# Nanobody variants against a YolD-like protein

The target is a YolD-like protein: MARNQRLVTDLDFQEAVEKQAAVRVFKDDHMVDSNAVVLRYSEKTVVVQTRVSDLTYYDRETCEFFEMKK

The starting nanobody, numbered sequentially along its chain: EVQLVESGGRLVRTGGSLRLSCAASGFTFSIAIIGWFRQAPGKEREVVAAILGSWDAPTHASFVKGRFTISRDNAKNTVYLQMNSLKPEDTAVYYCAAASSDTGNFMRNAEYWGQGTQVTVSS

Predicted structure:
Amino acid sequence: MARNQRLVTDLDFQEAVEKQAAVRVFKDDHMVDSNAVVLRYSEKTVVVQTRVSDLTYYDRETCEFFEMKK
Amino acid sequence: EVQLVESGGRLVRTGGSLRLSCAASGFTFSIAIIGWFRQAPGKEREVVAAILGSWDAPTHASFVKGRFTISRDNAKNTVYLQMNSLKPEDTAVYYCAAASSDTGNFMRNAEYWGQGTQVTVSS
């Protein structure tokens, strides 16, 4: 399990959206999602597509997002 | 307690356009996320687009970005899906869905579902 590139700034999230980056999502130091693709972000919310079947809305302040290496 | 009614599905030719409507009634003030899913025969239901809140920017699934646009008319409690550049693979039953939770997995949290409207795209 690697936590190599944390997404923090708007630039980080914008790049993730543009390249359809897959991320791991952590809340309270627990992984709550993996292979989630960042679709959109705002000041308070990150929206990912966790499979073709659904969207998941994460609180940007309380969750951490790490880009997955290929 | 909330009812969702889709309309607008019909047969269209490849390259055509179509606008779907989802009218919400009942206790609609409780809706936090509203959006569209689709399901073709023999395939898994998949998200198309959703809106968080009354005026937040919409989110579209990666496969439909650029071709479909979700929008909301709060005065009419209605959500729309504008579908352009339609392809045969867009053929499916389209469902409107709504959740009262503003975070988490949309499909898992969706409490209200419409009956669906059929979209068929011919070659």

All the structures and binding effects described here are computed, and none has been measured.

(1) The first variant swaps the binder's alanine 50 to arginine, in CDR2, and is predicted to weaken binding sharply. Ala50 only grazes the target's Leu55 and Tyr57, and with arginine there the nanobody has no reliable modelled position on the target. A long, charged side chain probably cannot fit where a methyl group sat.

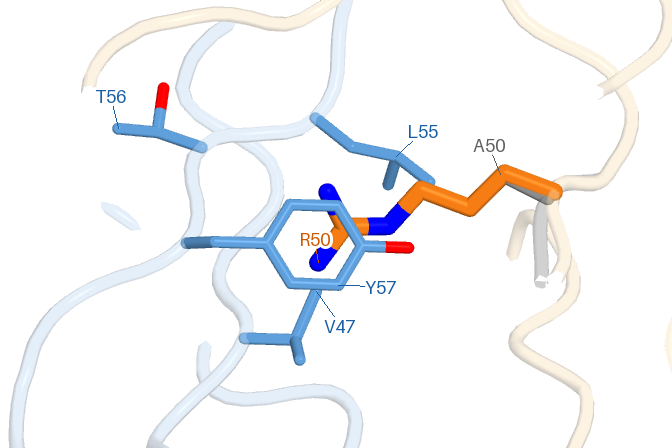
Alanine 50 to arginine, overlaid on the earlier pose, with the old side chain gray, the new one orange and target residues including Leu55 and Tyr57 blue. Throughout, dashed lines are the polar contacts of just the one model drawn; the text follows the consensus of the predictions, so the two can differ.

(2) Swapping alanine 57 to leucine, also in CDR2, is predicted to strengthen binding greatly. Alanine rests against the target's Arg40 alone, whereas leucine also reaches Tyr41, Ser42 and Thr45. The binder's Pro58 now leans on Arg40 too, although its Thr59 loses a hydrogen bond to that residue. Covering more of the target's surface seems to repay the loss easily, and this variant becomes the current lead.

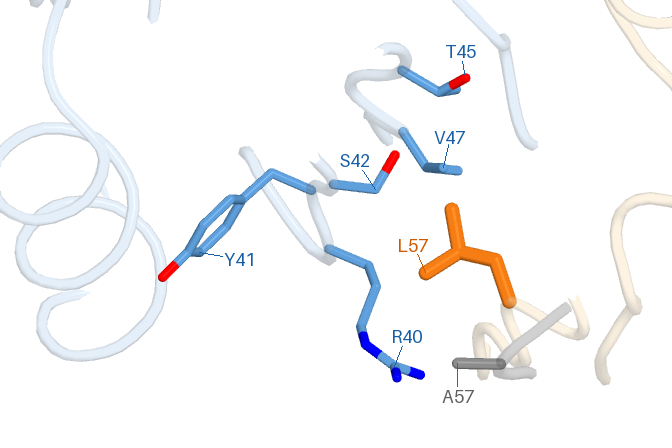
Alanine 57 to leucine, with the target's Arg40, Tyr41, Ser42 and Thr45.

(3) Two CDR2 swaps, tryptophan 55 to glutamine and leucine 57 to glutamate, come out behind the current lead in the prediction. Trp55 lies against the target's Lys44, but glutamine finds no lasting partner. Glu57 trades leucine's broad contact for a hydrogen bond to the target's Ser42. Both swaps give up nonpolar packing, so either could account for the decline.

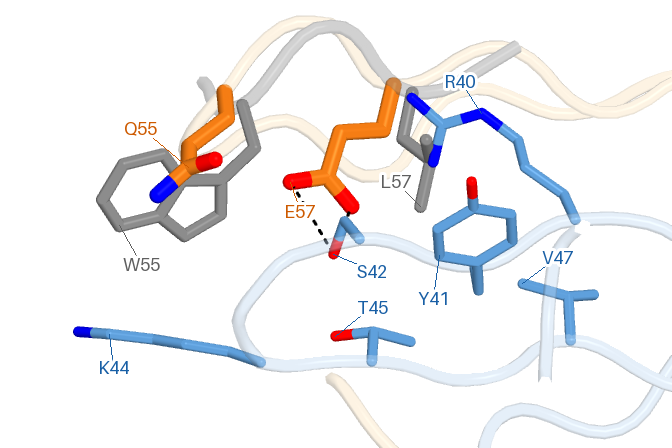
Tryptophan 55 to glutamine and leucine 57 to glutamate, near the target's Arg40, Ser42 and Lys44.

(4) Changing alanine 50 to tyrosine is predicted to diminish binding severely. Alanine's light touch on the target's Leu55 and Tyr57 gives way to a complex that cannot be modelled with confidence. An uncharged ring fares as poorly as arginine did, which suggests that the trouble at this position is size.

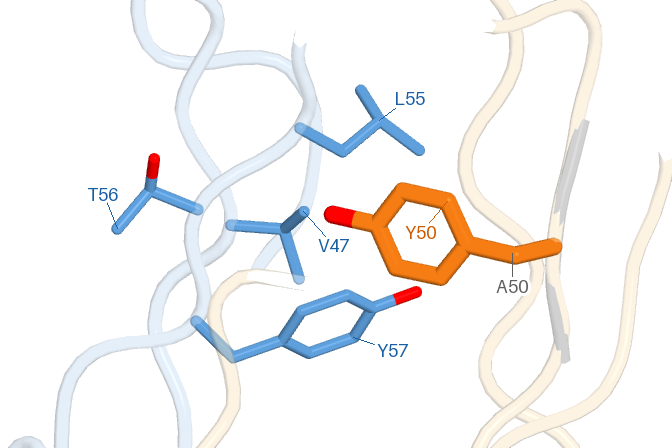
Alanine 50 to tyrosine, overlaid on the earlier pose beside the target's Leu55 and Tyr57.

(5) With leucine 52 to glutamine and proline 58 to tyrosine, both in CDR2, predicted binding weakens. Gln52 stays against the target's Tyr57 and hydrogen bonds to Thr45, where leucine made a packing contact. Tyr58 still touches the target's Arg40 but lacks proline's backbone hydrogen bond to it. The binder's Leu57 also slips off Arg40 while reaching target Val47, and its Met107 leaves target Ser53. The new contacts apparently fall short of replacing the old.

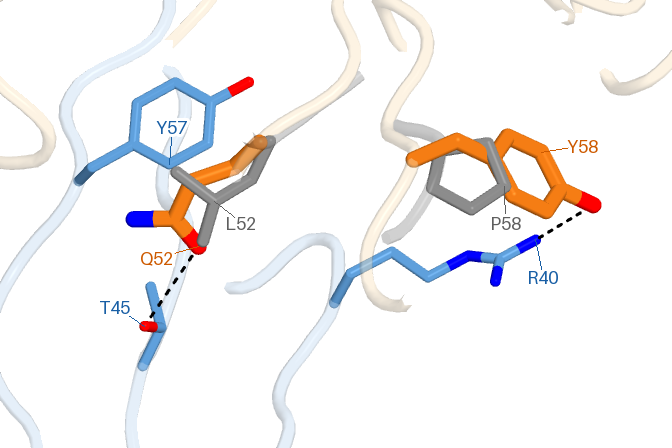
Leucine 52 to glutamine and proline 58 to tyrosine, with the target's Arg40, Thr45 and Tyr57.

(6) A variant pairing isoleucine 51 to arginine with leucine 57 to aspartate comes out far behind in the prediction. CDR2 position 51 hardly reaches the target's Tyr57 with either side chain. Asp57 forms a salt bridge with the target's Arg40 but lets go of Tyr41, Ser42 and Thr45, and the binder's Leu52, Trp55 and Pro58 each lose packing as well. A favorable charge pair seems poor compensation for a loop that fits less closely overall.

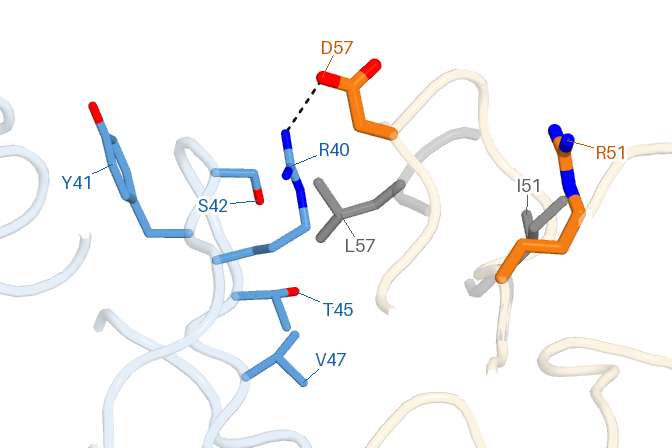
Isoleucine 51 to arginine and leucine 57 to aspartate, with the target's Arg40, Tyr41, Ser42 and Thr45.

(7) Swapping leucine 52 to histidine and leucine 57 to isoleucine is predicted to weaken binding greatly. His52 keeps contact with the target's Tyr57, and Ile57 with its Arg40 and Ser42, but neither reaches Thr45, and the Tyr41 contact goes too. Isoleucine is as hydrophobic as leucine but branches nearer the backbone, so shape may matter here, though its effect cannot be separated from that of the more polar histidine.

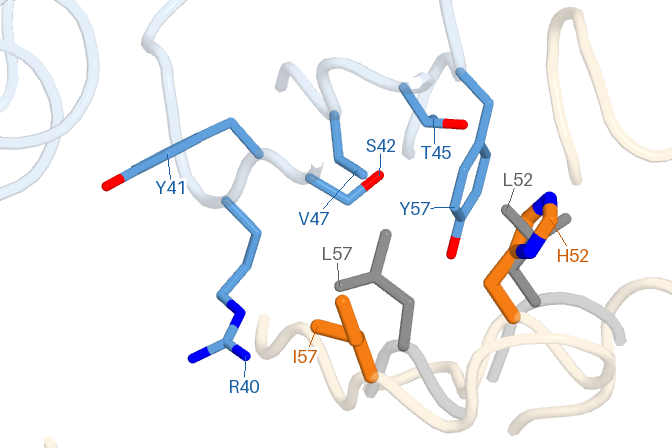
Leucine 52 to histidine and leucine 57 to isoleucine, with the target's Arg40, Ser42, Thr45 and Tyr57.

(8) Proline 58 to alanine in CDR2, together with methionine 107 to arginine in CDR3, is predicted to diminish binding. Alanine loses proline's packing and backbone hydrogen bond with the target's Arg40. Met107 lay against the target's Ser53, while Arg107 ends up near its Arg51, where the positive charges should repel. The binder's framework Val47 also loses its backbone hydrogen bond to target Ser53, so there are plausible costs at both sites.

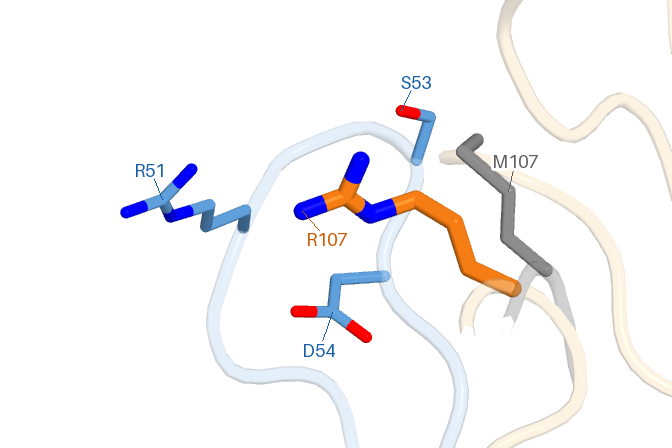
Methionine 107 to arginine, with the target's Arg51, Ser53 and Asp54.

(9) Tryptophan 55 to glutamate, combined with methionine 107 to arginine, comes out ahead in the prediction. In place of tryptophan's contact with the target's Lys44, Glu55 hydrogen bonds to Ser42 and Thr45, whose hydroxyl groups are good partners for a carboxylate. This time Arg107 exchanges methionine's contact with target Ser53 for a salt bridge with target Asp54. The same arginine can apparently settle differently depending on the rest of the binder. Both swaps are carried forward in the current lead.

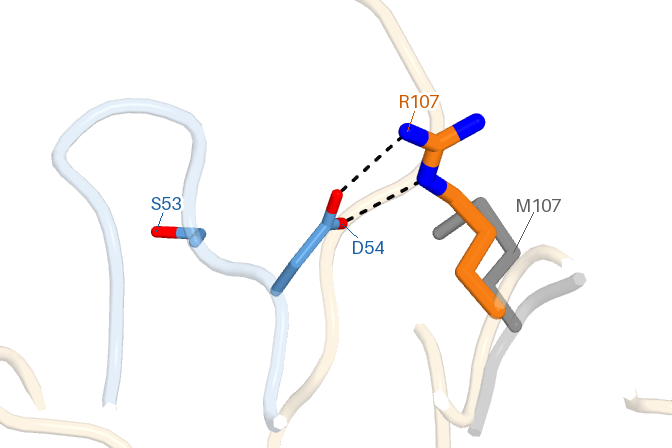
Methionine 107 to arginine, with the target's Ser53 and Asp54.

(10) In CDR3, threonine 103 to tryptophan and glycine 104 to valine are predicted to weaken binding drastically. Thr103 only brushes the target's Tyr57 and Asp59, but Gly104 makes a backbone-to-backbone hydrogen bond with Tyr57, in a target strand. The variant yields no dependable bound structure. Glycine may allow a close approach that branched valine blocks, although the bulky tryptophan could also interfere.

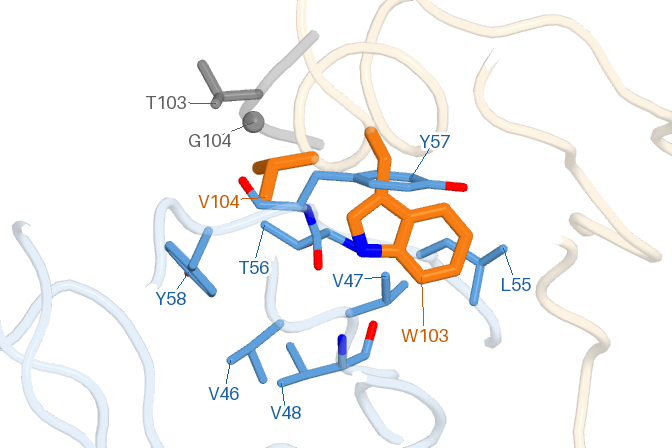
Threonine 103 to tryptophan and glycine 104 to valine, overlaid on the earlier pose by the target's Thr56, Tyr57 and Tyr58.

(11) Predicted binding diminishes with isoleucine 33 to methionine in CDR1 and asparagine 105 to tyrosine in CDR3. Methionine sits against the target's Tyr57 much as isoleucine does. Tyr105 gives up asparagine's hydrogen bond and packing with the target's Asp54 and lies on Thr56 instead, while the binder's Arg107 loses its salt bridge. Depriving Asp54 of both polar partners is a plausible cause.

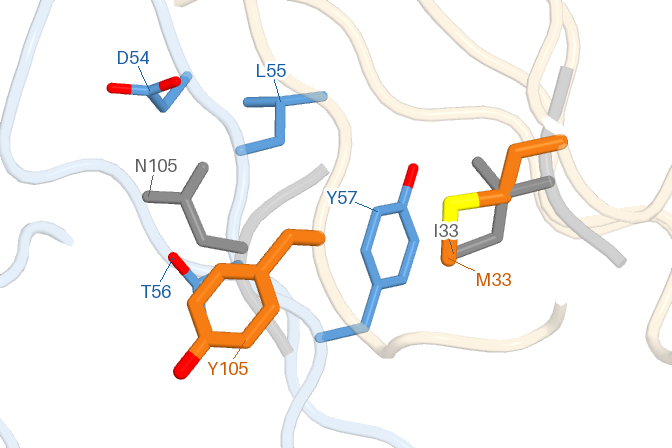
Isoleucine 33 to methionine and asparagine 105 to tyrosine, with the target's Asp54, Thr56 and Tyr57.

(12) Leucine 57 to phenylalanine plus glycine 104 to serine lands far behind the current lead in the prediction. The ring keeps leucine's contacts with the target's Arg40, Ser42 and Thr45 and adds Tyr41 and Val47, and Ser104 preserves the backbone bond to target Tyr57. The binder's Thr59 does lose its packing against target Arg40 and Leu55, but the contacts do not readily explain so large a drop.

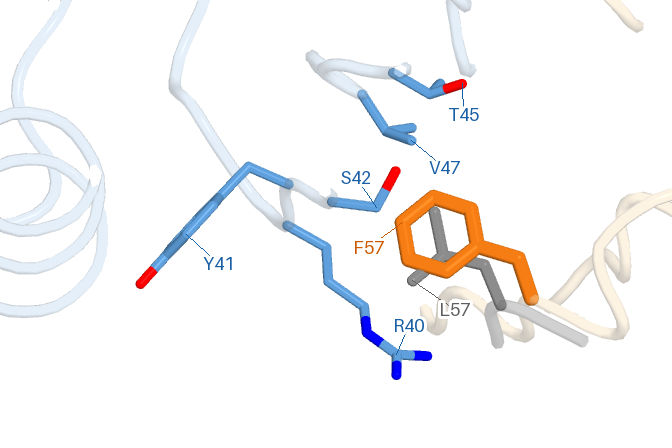
Leucine 57 to phenylalanine, with the target's Arg40, Tyr41, Ser42, Thr45 and Val47.

(13) Swapping arginine 107 to valine leaves predicted binding about the same. Valine rests against the target's Asp54 where arginine formed a salt bridge, and the binder's Asn105 gains a hydrogen bond to target Thr56. The salt bridge therefore looks replaceable, perhaps because charged groups must give up favorable contact with water in order to pair. The current lead keeps Arg107.

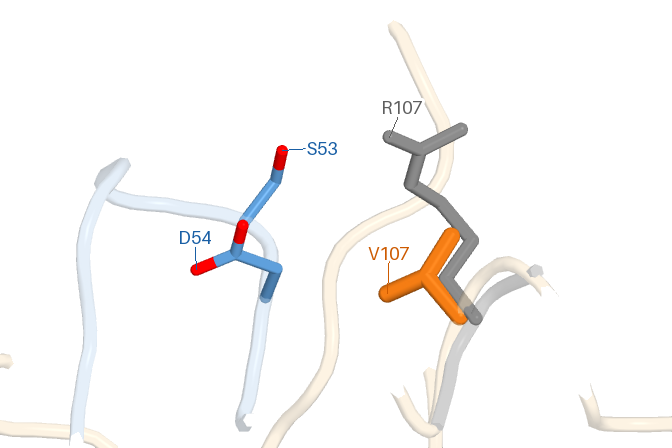
Arginine 107 to valine, with the target's Ser53 and Asp54.

(14) Together, leucine 52 to tryptophan and leucine 57 to aspartate are predicted to diminish binding greatly. Between them, the two leucines cover the target's Arg40, Ser42, Thr45 and Tyr57, and without them no convincing bound arrangement emerges. Tryptophan may crowd the interface while aspartate removes nonpolar surface, but that is an inference from the side chains alone.

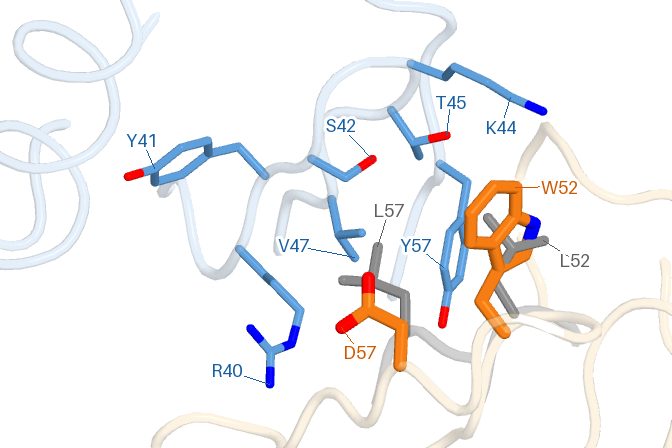
Leucine 52 to tryptophan and leucine 57 to aspartate, with the target's Arg40, Ser42, Thr45 and Tyr57.

(15) The single CDR2 swap of threonine 59 to isoleucine comes out behind in the prediction. Both side chains touch the target's Leu39, Arg40, Val47 and Leu55, so the contacts offer no explanation. Isoleucine is larger and lacks threonine's hydroxyl, which hints that this site prefers something short and polar despite its hydrophobic neighbors.

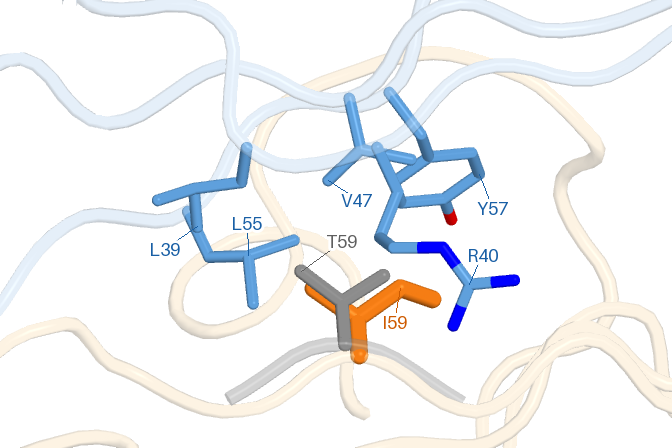
Threonine 59 to isoleucine, with the target's Leu39, Arg40, Val47 and Leu55.

(16) Changing proline 58 to isoleucine and threonine 59 to leucine is predicted to weaken binding sharply. Ile58 retains the backbone hydrogen bond to the target's Arg40, but neither new side chain packs against it, and Leu59 touches only target Val47 and Leu55. The binder's Ser62 loses its hydrogen bond to target Gln49. CDR3 gains hydrogen bonds to target Tyr57, yet its Asp102 comes close to the like-charged target Asp59. The swaps appear to shift the fit well beyond their own loop.

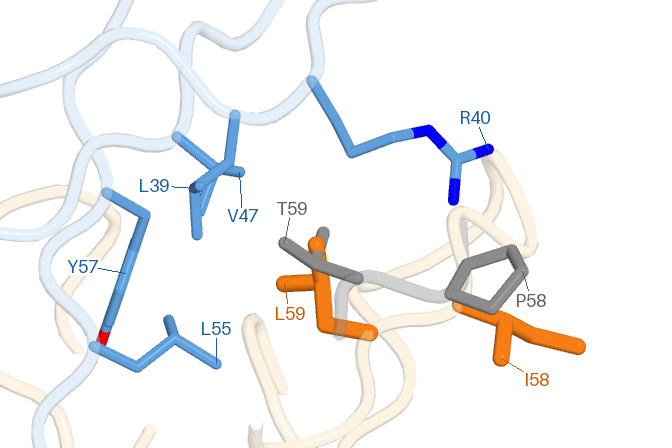
Proline 58 to isoleucine and threonine 59 to leucine, with the target's Leu39, Arg40, Val47 and Leu55.

(17) Threonine 59 to aspartate, with aspartate 102 to proline in CDR3, is predicted to boost binding. Asp59 gives up the target's Leu39 and Leu55 but forms a salt bridge with Arg40 and a hydrogen bond to Tyr57. The binder's Glu55 now pairs with Arg40 as well, although Leu57 leaves target Ser42 and Pro58 loses its backbone bond to Arg40. Position 102 scarcely meets the target before or after. The contacts point to the acids around Arg40, but proline could also help by stiffening CDR3 or removing a charge. Both swaps join the current lead.

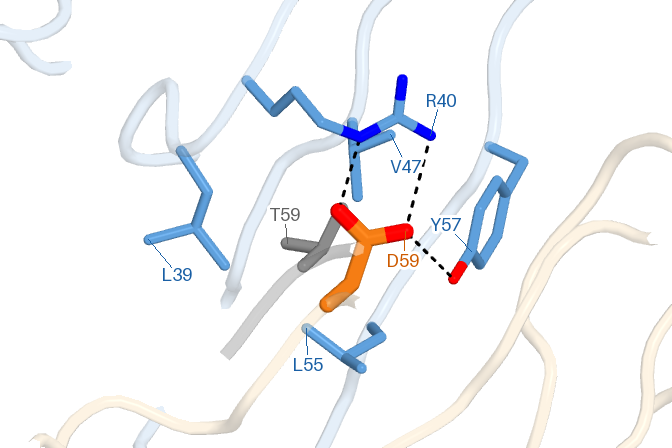
Threonine 59 to aspartate, with the target's Arg40, Val47 and Tyr57.

(18) A variant with isoleucine 51 to leucine and aspartate 59 to glutamine falls far behind in the prediction. Leu51 loses what was only a faint contact with the target's Tyr57. Gln59 lies against target Arg40, Val47 and Leu55 but has neither aspartate's salt bridge nor its hydrogen bond to Tyr57. The binder's Glu55 also loses its links to Arg40 and Thr45. The longer, neutral side chain probably unravels this polar network, though Leu51 may contribute.

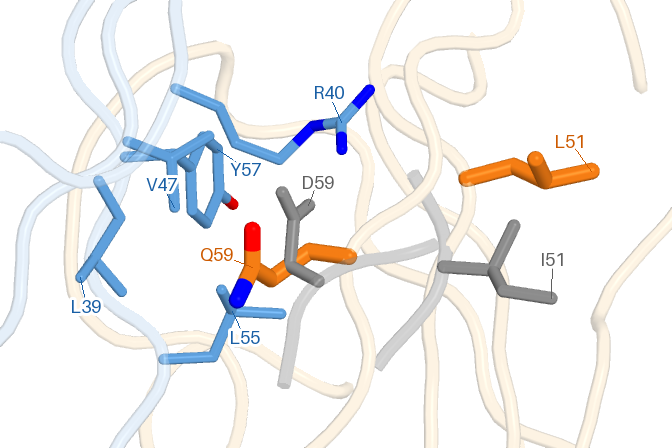
Isoleucine 51 to leucine and aspartate 59 to glutamine, with the target's Arg40, Val47, Leu55 and Tyr57.

(19) Swapping glycine 104 to aspartate and arginine 107 to asparagine is predicted to diminish binding severely. The original residues supply a backbone hydrogen bond to the target's Tyr57 and a salt bridge to its Asp54, and the variant cannot be placed reliably on the target. Since valine replaced Arg107 at no clear cost, the loss of glycine is the likelier cause.

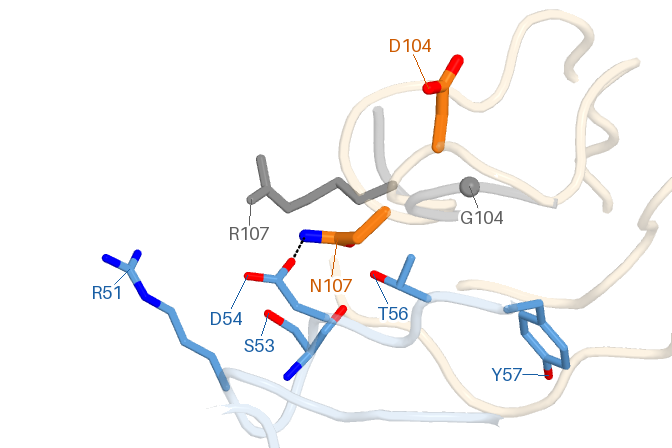
Glycine 104 to aspartate and arginine 107 to asparagine, overlaid on the earlier pose by the target's Asp54, Thr56 and Tyr57.

The best design overall is variant 17, which carries Glu55, Leu57, Asp59, Pro102 and Arg107. It comes out far ahead of the starting nanobody in the prediction, and its interface is modelled with confidence.

Its sequence is: EVQLVESGGRLVRTGGSLRLSCAASGFTFSIAIIGWFRQAPGKEREVVAAILGSEDLPDHASFVKGRFTISRDNAKNTVYLQMNSLKPEDTAVYYCAAASSPTGNFRRNAEYWGQGTQVTVSS

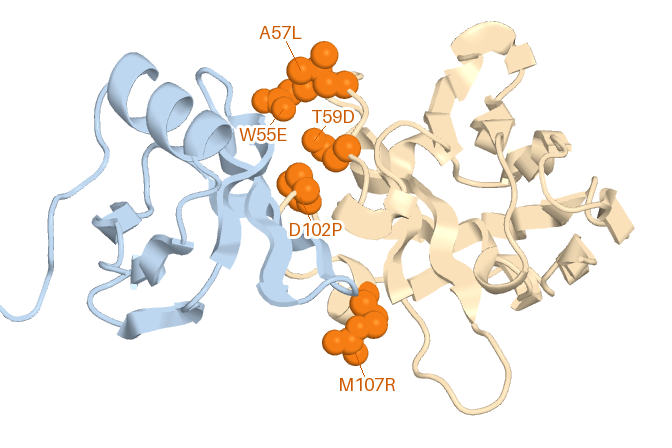
The final complex, with the target pale blue, the binder pale orange and side chains that differ from the start as orange spheres.

For this target, the predictions favor a binder that lays its backbone along the stretch from target Ser53 to Tyr57. The binder's Val47, Phe106 and Gly104 make backbone hydrogen bonds to target Ser53, Leu55 and Tyr57 respectively, while its Asn105 hydrogen bonds to target Asp54. Position 107 is more forgiving, with arginine and valine doing about equally well.

In CDR2, the predictions favor a mix of acids and leucines. A short acid at binder position 59 and a glutamate at 55 share the target's Arg40 and hydrogen bond to its Tyr57, Ser42 and Thr45. Leucine at binder position 57, which rests against Arg40, is the one gain shown by a swap made alone. The binder's Leu52 and, from CDR1, Ile33 provide nonpolar cover for target Tyr57.

The clearest things to avoid, by the same predictions, are bulk at binder position 50 and a larger hydrophobic side chain at 59. Every variant that replaces the binder's Leu52, Leu57 or Gly104 also falls behind, though always alongside a second swap, so the safer choice is to keep both leucines and leave position 104 without a side chain.